# Fitting a minibinder to a TetR-type protein

A surface that mixes greasy side chains with hydroxyl groups and an acid poses a chemical dilemma. Covering the nonpolar parts releases water favorably, but burying a polar group without a partner carries a cost. A 71-residue minibinder faced such a site on an HTH TetR-type domain-containing protein from Rhodobacterales.

Target sequence: MSLVEKKKRARTKAEKTDRRSFILSEAREMIDESGFDGVTMAGLAKRAGLAKGTLYLYVKTKEELFAQLFVEALTEYVSAVIPYLEDDAALIDAMMREAQAVPLFLPLMARLTTIIEANLSEETLIATKRAVGGEGMRLATEMAVARAMGSTEAFELVHALVVALQGAAQLAVPRPAFFDDLPEDVRGIYEQSNAEVAFTTTARLILKGAQ

Starting binder sequence: SRELREVKEALRRANEFHFEVVMFELEVRDEYGNNGEYREIYEELMEVIKEIKEPVLRIIGELVEKLKALQ

Structure prediction before any mutation:
């Protein structure tokens, strides 16, 4: 392969990556405007200025689109949390703060297993799981360094904290319209079940046990 | 200190390598572990993986203890 052919291939790959990023950014705006149920492949193609066939070279279903958006959000999330791994209180605060701040992270996490992954092709599911696992290993590597712990111990700690976060993501739904009419004991259960309280309480117990 | 930074970097790299070996182990199990036709290849690869993992985990343990001592 000539030098000219290698340069041509590299430029084409960069153009495809740029287009993928543009498609993902347009999809994020669609979700912001119309929610997850408002996303259609035809609508995304129109919004991105692409023929539907061209869009399908990048993503075939909305669930594949959501999986790609989740991996992008997870990468951003992990990068944002890494500076805060040494101290329990700082870590708990960063994990919850950044989960709320990274666009679509909690809503996508809440939908990941039952809606998104359940509807992926085998090839896309494998790729998605590998990407998610890679981010978990990246976080575990930095946890190991930050806390002077071994690989296995660090991965188990990260996994436990992520499970707590996944559980908390399920609790991040709007309260019902009749919330103020509920009995006080039932309202109290809602207060204990909100995402921030649930994650903070659970993460603190996990970190105490990992001492 | 320079020593603290060097130990942290060594631990990071050893940990990254360990995770790479674990991912390769999973790939070997998936490709060869459920097919008796590949049993000899599978068993040979798994033995090599074990021989790599053991010293890597030992080095990680030593680096962890060294890091604790420097802090």
């Amino acid at each position: 392969m000539s030098l000219v052919e290698k340069k041509k291939r590299a430029r084409t790959k960069a153009e495809k990556t740029d287009r993928r990023s543009f498609i993902l950014s347009e999809a994020r705006e669609m979700i912001d405007e119309s929610g997850f149920d408002g996303v259609t492949m035809a609508g995304l193609a129109k919004r991105a200025g692409l023929a539907k066939g061209t869009l399908y070279l990048y993503v075939k279903t909305k669930e594949e689109l959501f999986a790609q958006l989740f991996v992008e959000a997870l990468t951003e999330y992990v990068s944002a949390v890494i500076p805060y791994l040494e101290d329990d209180a700082a870590l708990i605060d960063a994990m919850m703060r950044e989960a709320q701040a990274v666009p679509l992270f909690l809503p996508l996490m809440a939908r990941l297993t039952t809606i998104i992954e359940a509807n992926l092709s085998e090839e896309t599911l494998i790729a998605t799981k590998r990407a998610v696992g890679g981010e978990g290993m990246r976080l575990a590597t930095e946890m190991a360094v930050a806390r002077a712990m071994g690989s296995t111990e660090a991965f188990e700690l990260v996994h436990a904290l992520v499970v707590a976060l996944q559980g908390a993501a399920q609790l991040a739904v709007p309260r019902p319209a009749f919330f103020d009419d509920l009995p006080e004991d039932v309202r109290g259960i809602y207060e204990q079940s909100n995402a921030e309280v649930a994650f903070t309480t659970t993460a603190r117990l996990i970190l105490k046990g990992a001492q | 200190s320079r020593e603290l930074r060097e130990v942290k970097e060594a631990l990071r790299r050893a940990n990254e390598f360990h995770f790479e070996v674990v991912m390769f182990e999973l790939e070997v199990r998936d490709e060869y572990g459920n097919n008796g036709e590949y049993r000899e290849i599978y068993e040979e690869l798994m033995e090599v993986i074990k021989e790599i993992k053991e010293p890597v985990l030992r080095i990680i343990g030593e680096l962890v203890e060294k890091l604790k001592a420097l802090q």

Nothing was measured in a laboratory; all structures and effects here were computed.

On the target, the site comprised a helical stretch from Met137 to Val145, a loop from Ala148 to Gly150, and a following helix bearing Ser151 and Phe155. The binder's first helix lay against the helical parts, while its second met the loop. A script chose the mutations, and each variant was built from and compared with the parent, the best design at that point. Below, target residues are labelled as such; all others belong to the binder.

## 1. Leu11→Ile and Phe19→Met

Predicted affinity decreased sharply, and the model could not place the binder reliably. In the parent's first helix, Leu11 had rested on target Val145, while Phe19 lay among target Met137, Ala140, Thr141, Ser151 and Phe155. Methionine is nonpolar but lacks a broad, rigid ring, and isoleucine branches closer to the backbone than leucine. Either difference could have spoiled the fit.

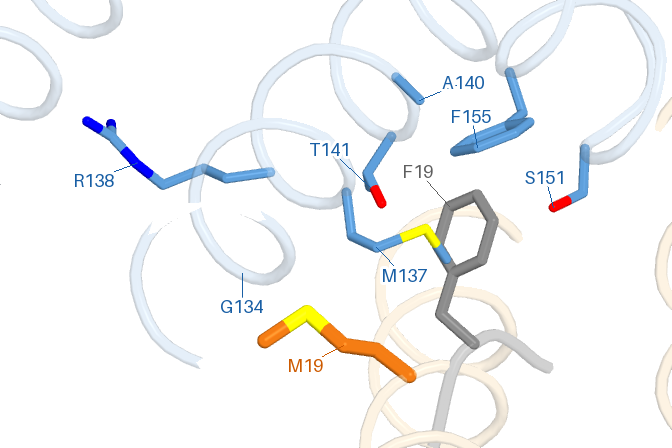
Phe19→Met near target Met137, Thr141 and Phe155, with the old side chain in gray, the new one in orange and target residues in blue. Only one of the repeated predictions is pictured each time, with dashes for its possible hydrogen bonds; the description keeps to bonds found in a majority of the models.

## 2. Phe19→Trp and Glu20→Ala

This pair increased predicted affinity and became the parent. Trp19 kept the contacts with target Met137, Ser151 and Phe155, gave up target Ala140, and formed a hydrogen bond to target Thr141. Nearby, Asn15 stopped packing against target Ser151, and Glu16 left target Thr141. Tryptophan offers both an aromatic face and an NH donor, which plausibly suited this mixed patch. Position 20 had no lasting contact in either form, although alanine's preference for helices could also have helped.

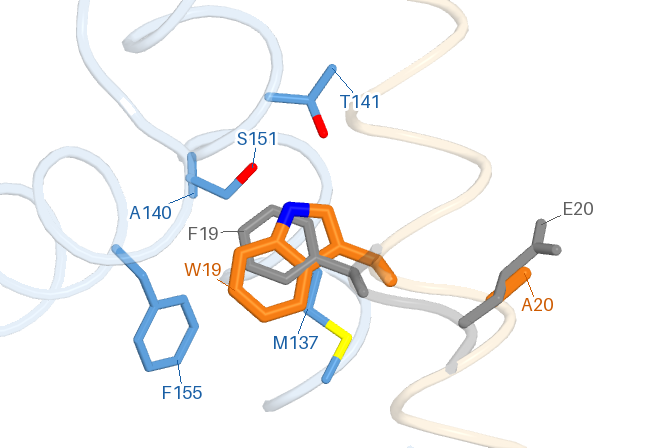
Phe19→Trp and Glu20→Ala, shown with target Met137, Thr141, Ser151 and Phe155.

## 3. Leu11→Ile and Lys68→Phe

A large decrease in predicted affinity followed, with no dependable binding arrangement. Leu11 had contacted target Val145, whereas Lys68, near the end of the second helix, only grazed target Ala148. Isoleucine was again a suspect, but replacing a flexible, charged side chain with a bulky ring beside the loop might also have been costly.

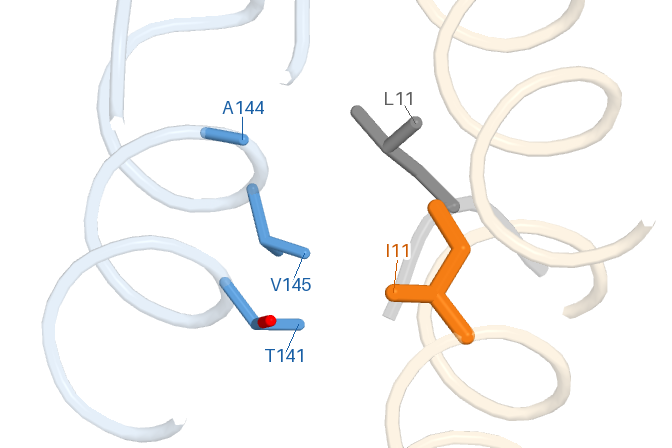
Leu11→Ile beside target Thr141, Ala144 and Val145.

## 4. Asn15→Glu, Glu16→Leu and Leu67→Tyr

Predicted affinity fell steeply, and the binder's position became uncertain. Asn15 had sat against target Thr141 and hydrogen-bonded to target Ser151; Leu67 had covered target Ala148. Both replacements were larger, and glutamate may have put a charge where water had little access. Removing Glu16 should have relieved repulsion from target Glu142, but any such benefit was hidden in the combined result.

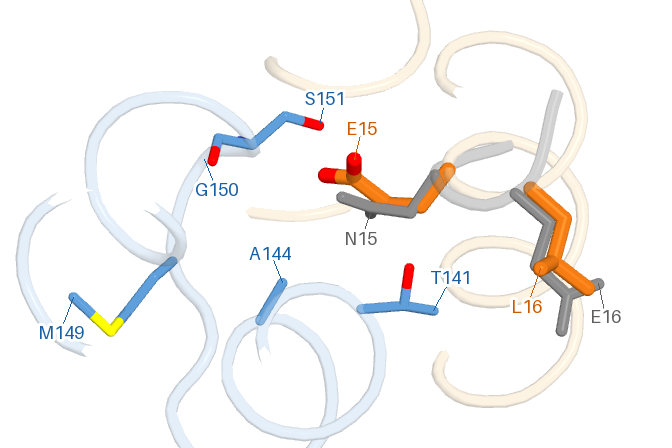
Asn15→Glu and Glu16→Leu laid onto the parent's pose, near target Thr141, Ala144 and Ser151.

## 5. Leu11→Ile and Ile60→Leu

These mutations decreased predicted affinity. Ile11 still met target Val145. In the second helix, Ile60 had brushed target Gly150 and Ser151, and Leu60 brushed only the serine. Elsewhere, Lys8 lost a salt bridge to target Glu86, Glu27 gained one to target Arg130, Lys68 settled against target Ala148, and Glu16 moved away from target Glu142.

This mixed exchange did not clearly explain the decrease. It did show that Ile11 was compatible with a defined complex, so that mutation alone need not account for variants 1 and 3.

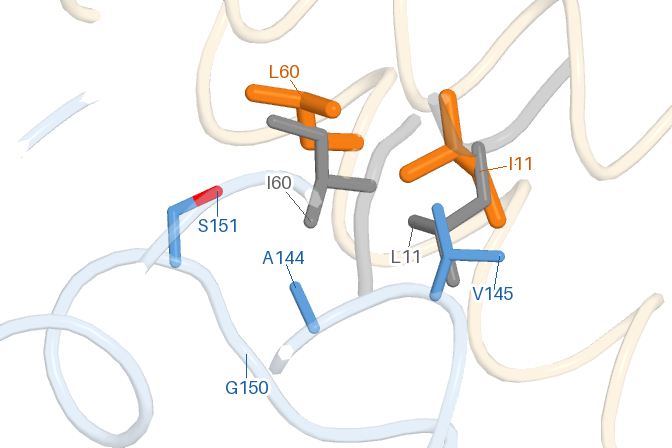
Leu11→Ile and Ile60→Leu with target Ala144, Val145, Gly150 and Ser151.

## 6. Leu11→Phe and Trp19→Phe

The outcome was a large drop in predicted affinity, without a trustworthy model of the complex. Phe19 could not offer tryptophan's hydrogen bond to target Thr141, but it had been accommodated in the starting design. Suspicion therefore fell more on Phe11, whose ring may have fitted poorly against target Val145.

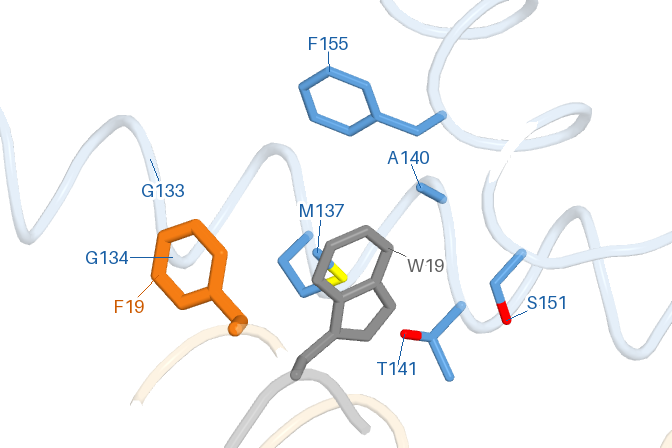
Trp19→Phe among target Met137, Ala140, Thr141, Ser151 and Phe155.

## 7. Arg12→Asn and Asn15→Tyr

Here predicted affinity decreased greatly, and no convincing pose emerged. Arg12, in the first helix, had done double duty: its long side chain lay along target Thr141, Glu142 and Val145, and its positive tip paired with that glutamate. Asparagine has neither the reach nor the charge. Tyrosine at position 15 may also have crowded the space between target Thr141 and Ser151.

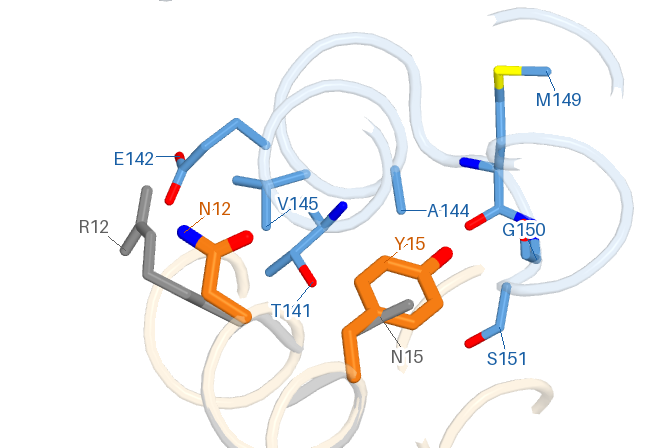
Arg12→Asn and Asn15→Tyr superimposed on the parent's pose, with target Thr141, Glu142, Val145 and Ser151.

## 8. Arg12→Leu and Val22→Arg

Predicted affinity was much lower, and the model left the binder's placement unresolved. Leucine could in principle preserve some of Arg12's nonpolar contact, but not its salt bridge to target Glu142. Farther along the helix, Val22 had only skimmed target Met137, and arginine brought bulk and charge to that nonpolar edge. Their separate effects remained unknown.

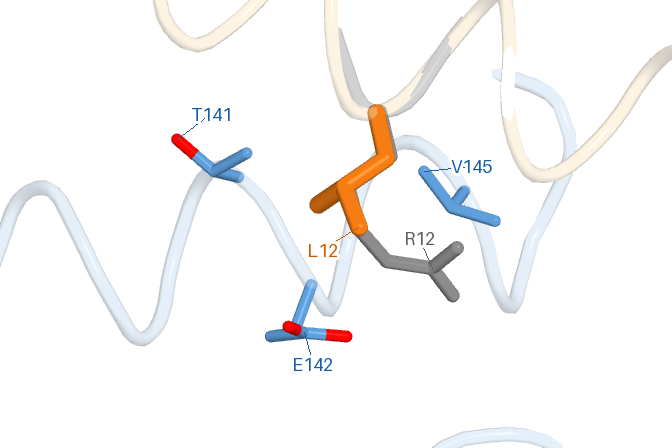
Arg12→Leu facing target Thr141, Glu142 and Val145.

## 9. Asn15→Thr, Trp19→Phe and Leu26→Gly

Together these increased predicted affinity, and the variant took over as parent, retaining Ala20. Thr15 packed against target Thr141 and Ser151 without asparagine's hydrogen bond. Phe19 lost tryptophan's hydrogen bond but again nestled against target Ala140 and Thr141, alongside target Met137, Ser151 and Phe155. Position 26 made no persistent contact before or after.

The neighbors adjusted too. His18 hydrogen-bonded to target Ser151, Ile60 closed onto target Gly150, and Glu16 returned to target Thr141, away from target Glu142. Lys8 lost its salt bridge to target Glu86. A compact threonine beside the smaller ring may have allowed closer seating, although no single mutation could be credited.

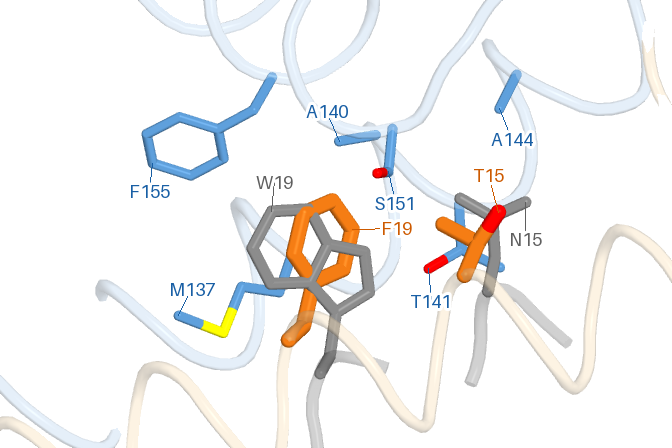
Asn15→Thr and Trp19→Phe with target Met137, Ala140, Thr141, Ser151 and Phe155.

## 10. His18→Thr, Leu67→Glu and Gln71→Leu

Predicted affinity dropped substantially, leaving no credible bound arrangement. His18 had both leaned on and hydrogen-bonded to target Ser151, which the shorter threonine might not reach. Glu67 put a charge where leucine had covered the methyl group of target Ala148. Gln71, at the binder's tail, had made only glancing contact with that alanine, so the other mutations seemed likelier causes.

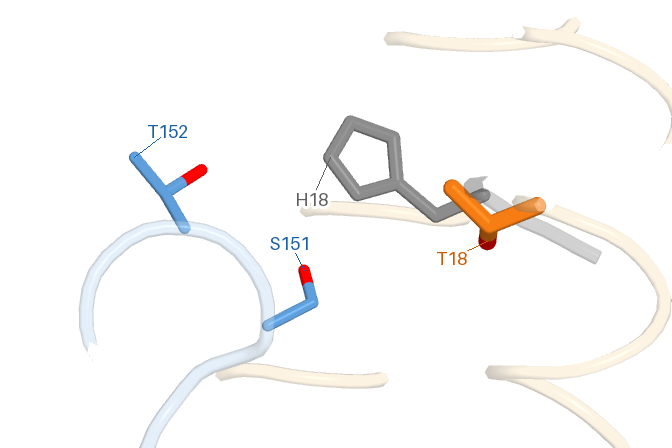
His18→Thr placed on the parent's pose beside target Ser151 and Thr152.

## 11. Lys8→Ile and Lys68→Phe

This variant decreased predicted affinity severely and could not be positioned with confidence. The parent's lysines had rested on nonpolar residues: Lys8 on target Val145 and Lys68 on target Ala148. Lysine can pack with its carbon chain while keeping its charge in water, a combination neither replacement offered. Phe68 had also accompanied the large decrease in variant 3, though again not alone.

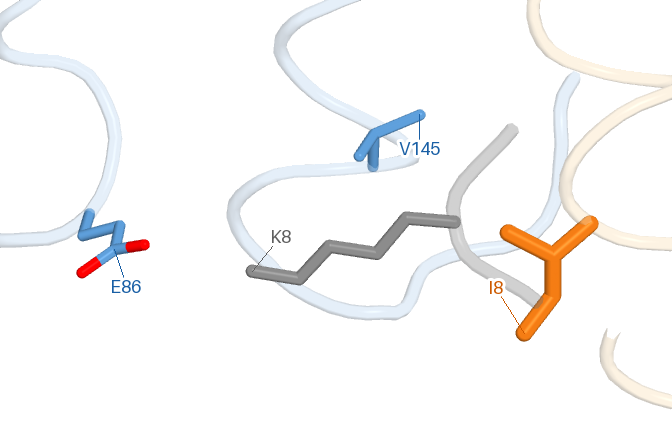
Lys8→Ile overlaid on the parent's pose, with target Glu86 and Val145.

## 12. Arg12→Pro and Leu67→Met

Again there was a large decrease in predicted affinity and no reliable pose. Proline removed the charge that had paired with target Glu142, along with the long chain against target Thr141 and Val145. Lacking a backbone NH, it may also have disrupted the first helix. Methionine was a milder substitution opposite target Ala148, but its effect was not isolated.

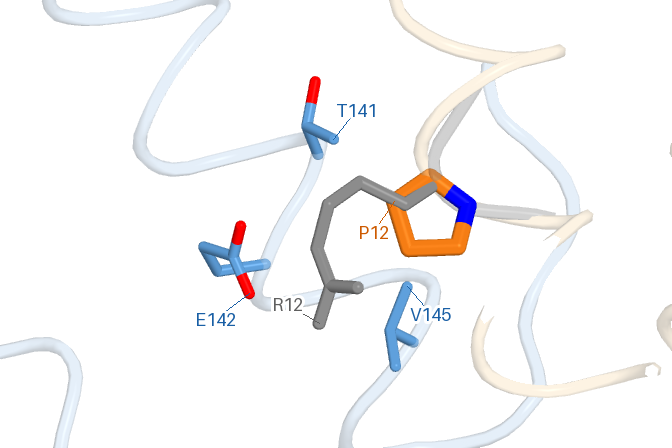
Arg12→Pro mapped onto the parent's pose near target Thr141, Glu142 and Val145.

## 13. Lys8→Phe and Phe19→Arg

Predicted affinity plunged, and the binder had no well-defined location. Arginine replaced the ring that had packed against target Met137, Ala140 and Phe155, and burying its charge there would probably have been expensive. Phe8 meanwhile removed the flexible, positive side chain from beside target Val145.

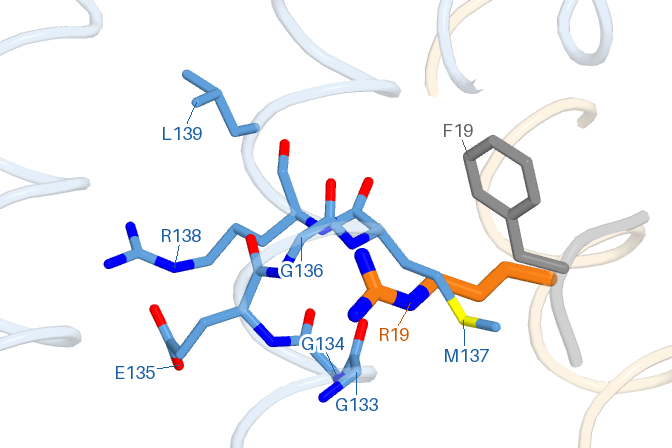
Phe19→Arg laid onto the parent's pose, alongside target residues Gly133 to Leu139.

## 14. Lys8→Arg and Glu16→Asp

Predicted affinity was essentially unchanged, so the parent stayed. Arg8 preserved the contact with target Val145 and added a salt bridge to target Glu86. Asp16 remained against target Thr141 and gained a hydrogen bond to it. These charge-preserving mutations were tolerated together, but the new bonds brought no net gain, perhaps because water competes well for exposed polar groups.

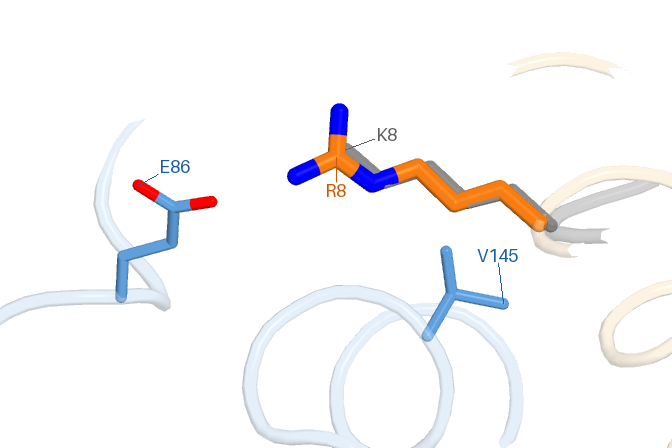
Lys8→Arg with target Glu86 and Val145.

## 15. Phe19→Leu and Leu67→Val

The pair caused a large decrease in predicted affinity. Leu19 still reached target Met137 and Phe155, but no longer target Ala140, Thr141 or Ser151. Val67 stayed on target Ala148, and Glu27 gained a salt bridge to target Arg130. The reduced coverage at position 19 suggested that being nonpolar was insufficient without a ring's breadth, though the shorter valine may have contributed.

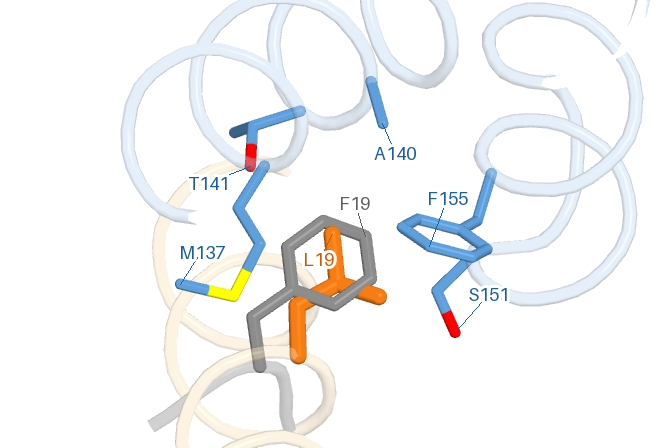
Phe19→Leu amid target Met137, Ala140, Thr141, Ser151 and Phe155.

## 16. Met23→Leu and Glu44→Ala

Predicted affinity increased, making this variant the parent. Met23, a helical turn beyond Phe19, had touched target Arg130 and Met137; Leu23 retained only the methionine. Position 44, in the second helix, had no stable contact in either form. The contacts did not explain the gain, though leucine's lower flexibility or alanine's helix preference might have helped.

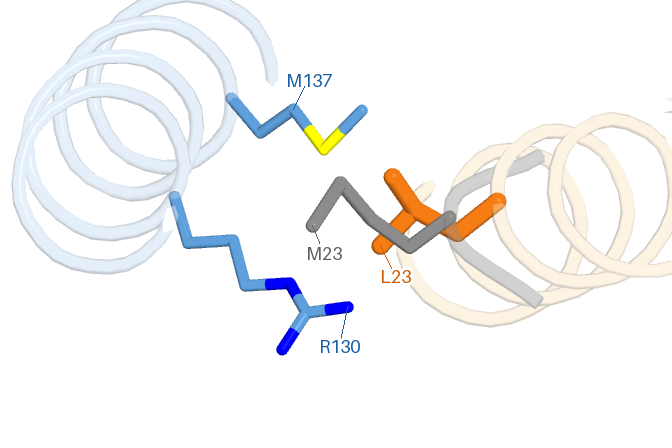
Met23→Leu next to target Arg130 and Met137.

## The resulting design

Variant 16 was the best overall, with a confidently modelled interface and far higher predicted affinity than the start. It carried Asn15→Thr, Glu20→Ala, Met23→Leu, Leu26→Gly and Glu44→Ala, with position 19 back at phenylalanine.

Final binder sequence: SRELREVKEALRRATEFHFAVVLFEGEVRDEYGNNGEYREIYEALMEVIKEIKEPVLRIIGELVEKLKALQ

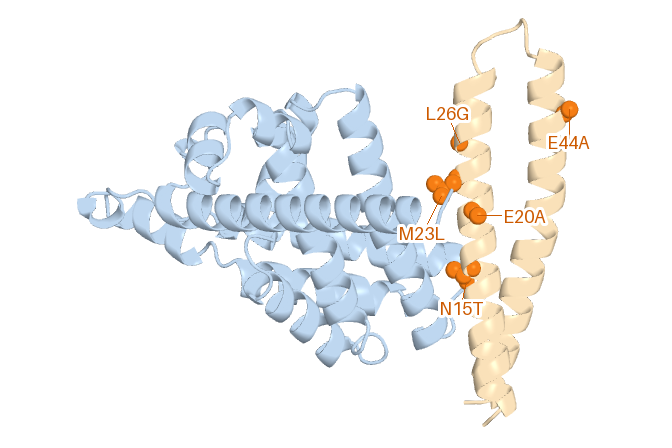
The whole final complex, with the target pale blue, the binder pale orange and side chains that differ from the start as orange spheres.

## What this target wants from a binder

The predictions favored an aromatic ring at position 19 against target Met137, Ser151 and Phe155, with Leu23 extending the cover over the methionine. They favored a compact polar residue at 15, threonine in the best design, and His18 as a hydrogen-bond partner for target Ser151. Around target Val145, they favored Leu11, a long positive side chain at 8, and Arg12, which also paired with target Glu142. Either acidic residue was accommodated at 16. Along the target's Ala148–Gly150 loop, the best design kept Ile60, Val64, Leu67 and Lys68.

Predicted affinity decreased in variants that removed the ring at 19, put bulk or charge at 15, made 8 or 68 hydrophobic, or replaced Leu11, Arg12, His18 or Leu67. Because mutations always came in groups, these remain inferences about individual positions. Overall, the predictions favored close, well-shaped packing with a few well-placed polar partners over simply adding bulk or polar bonds.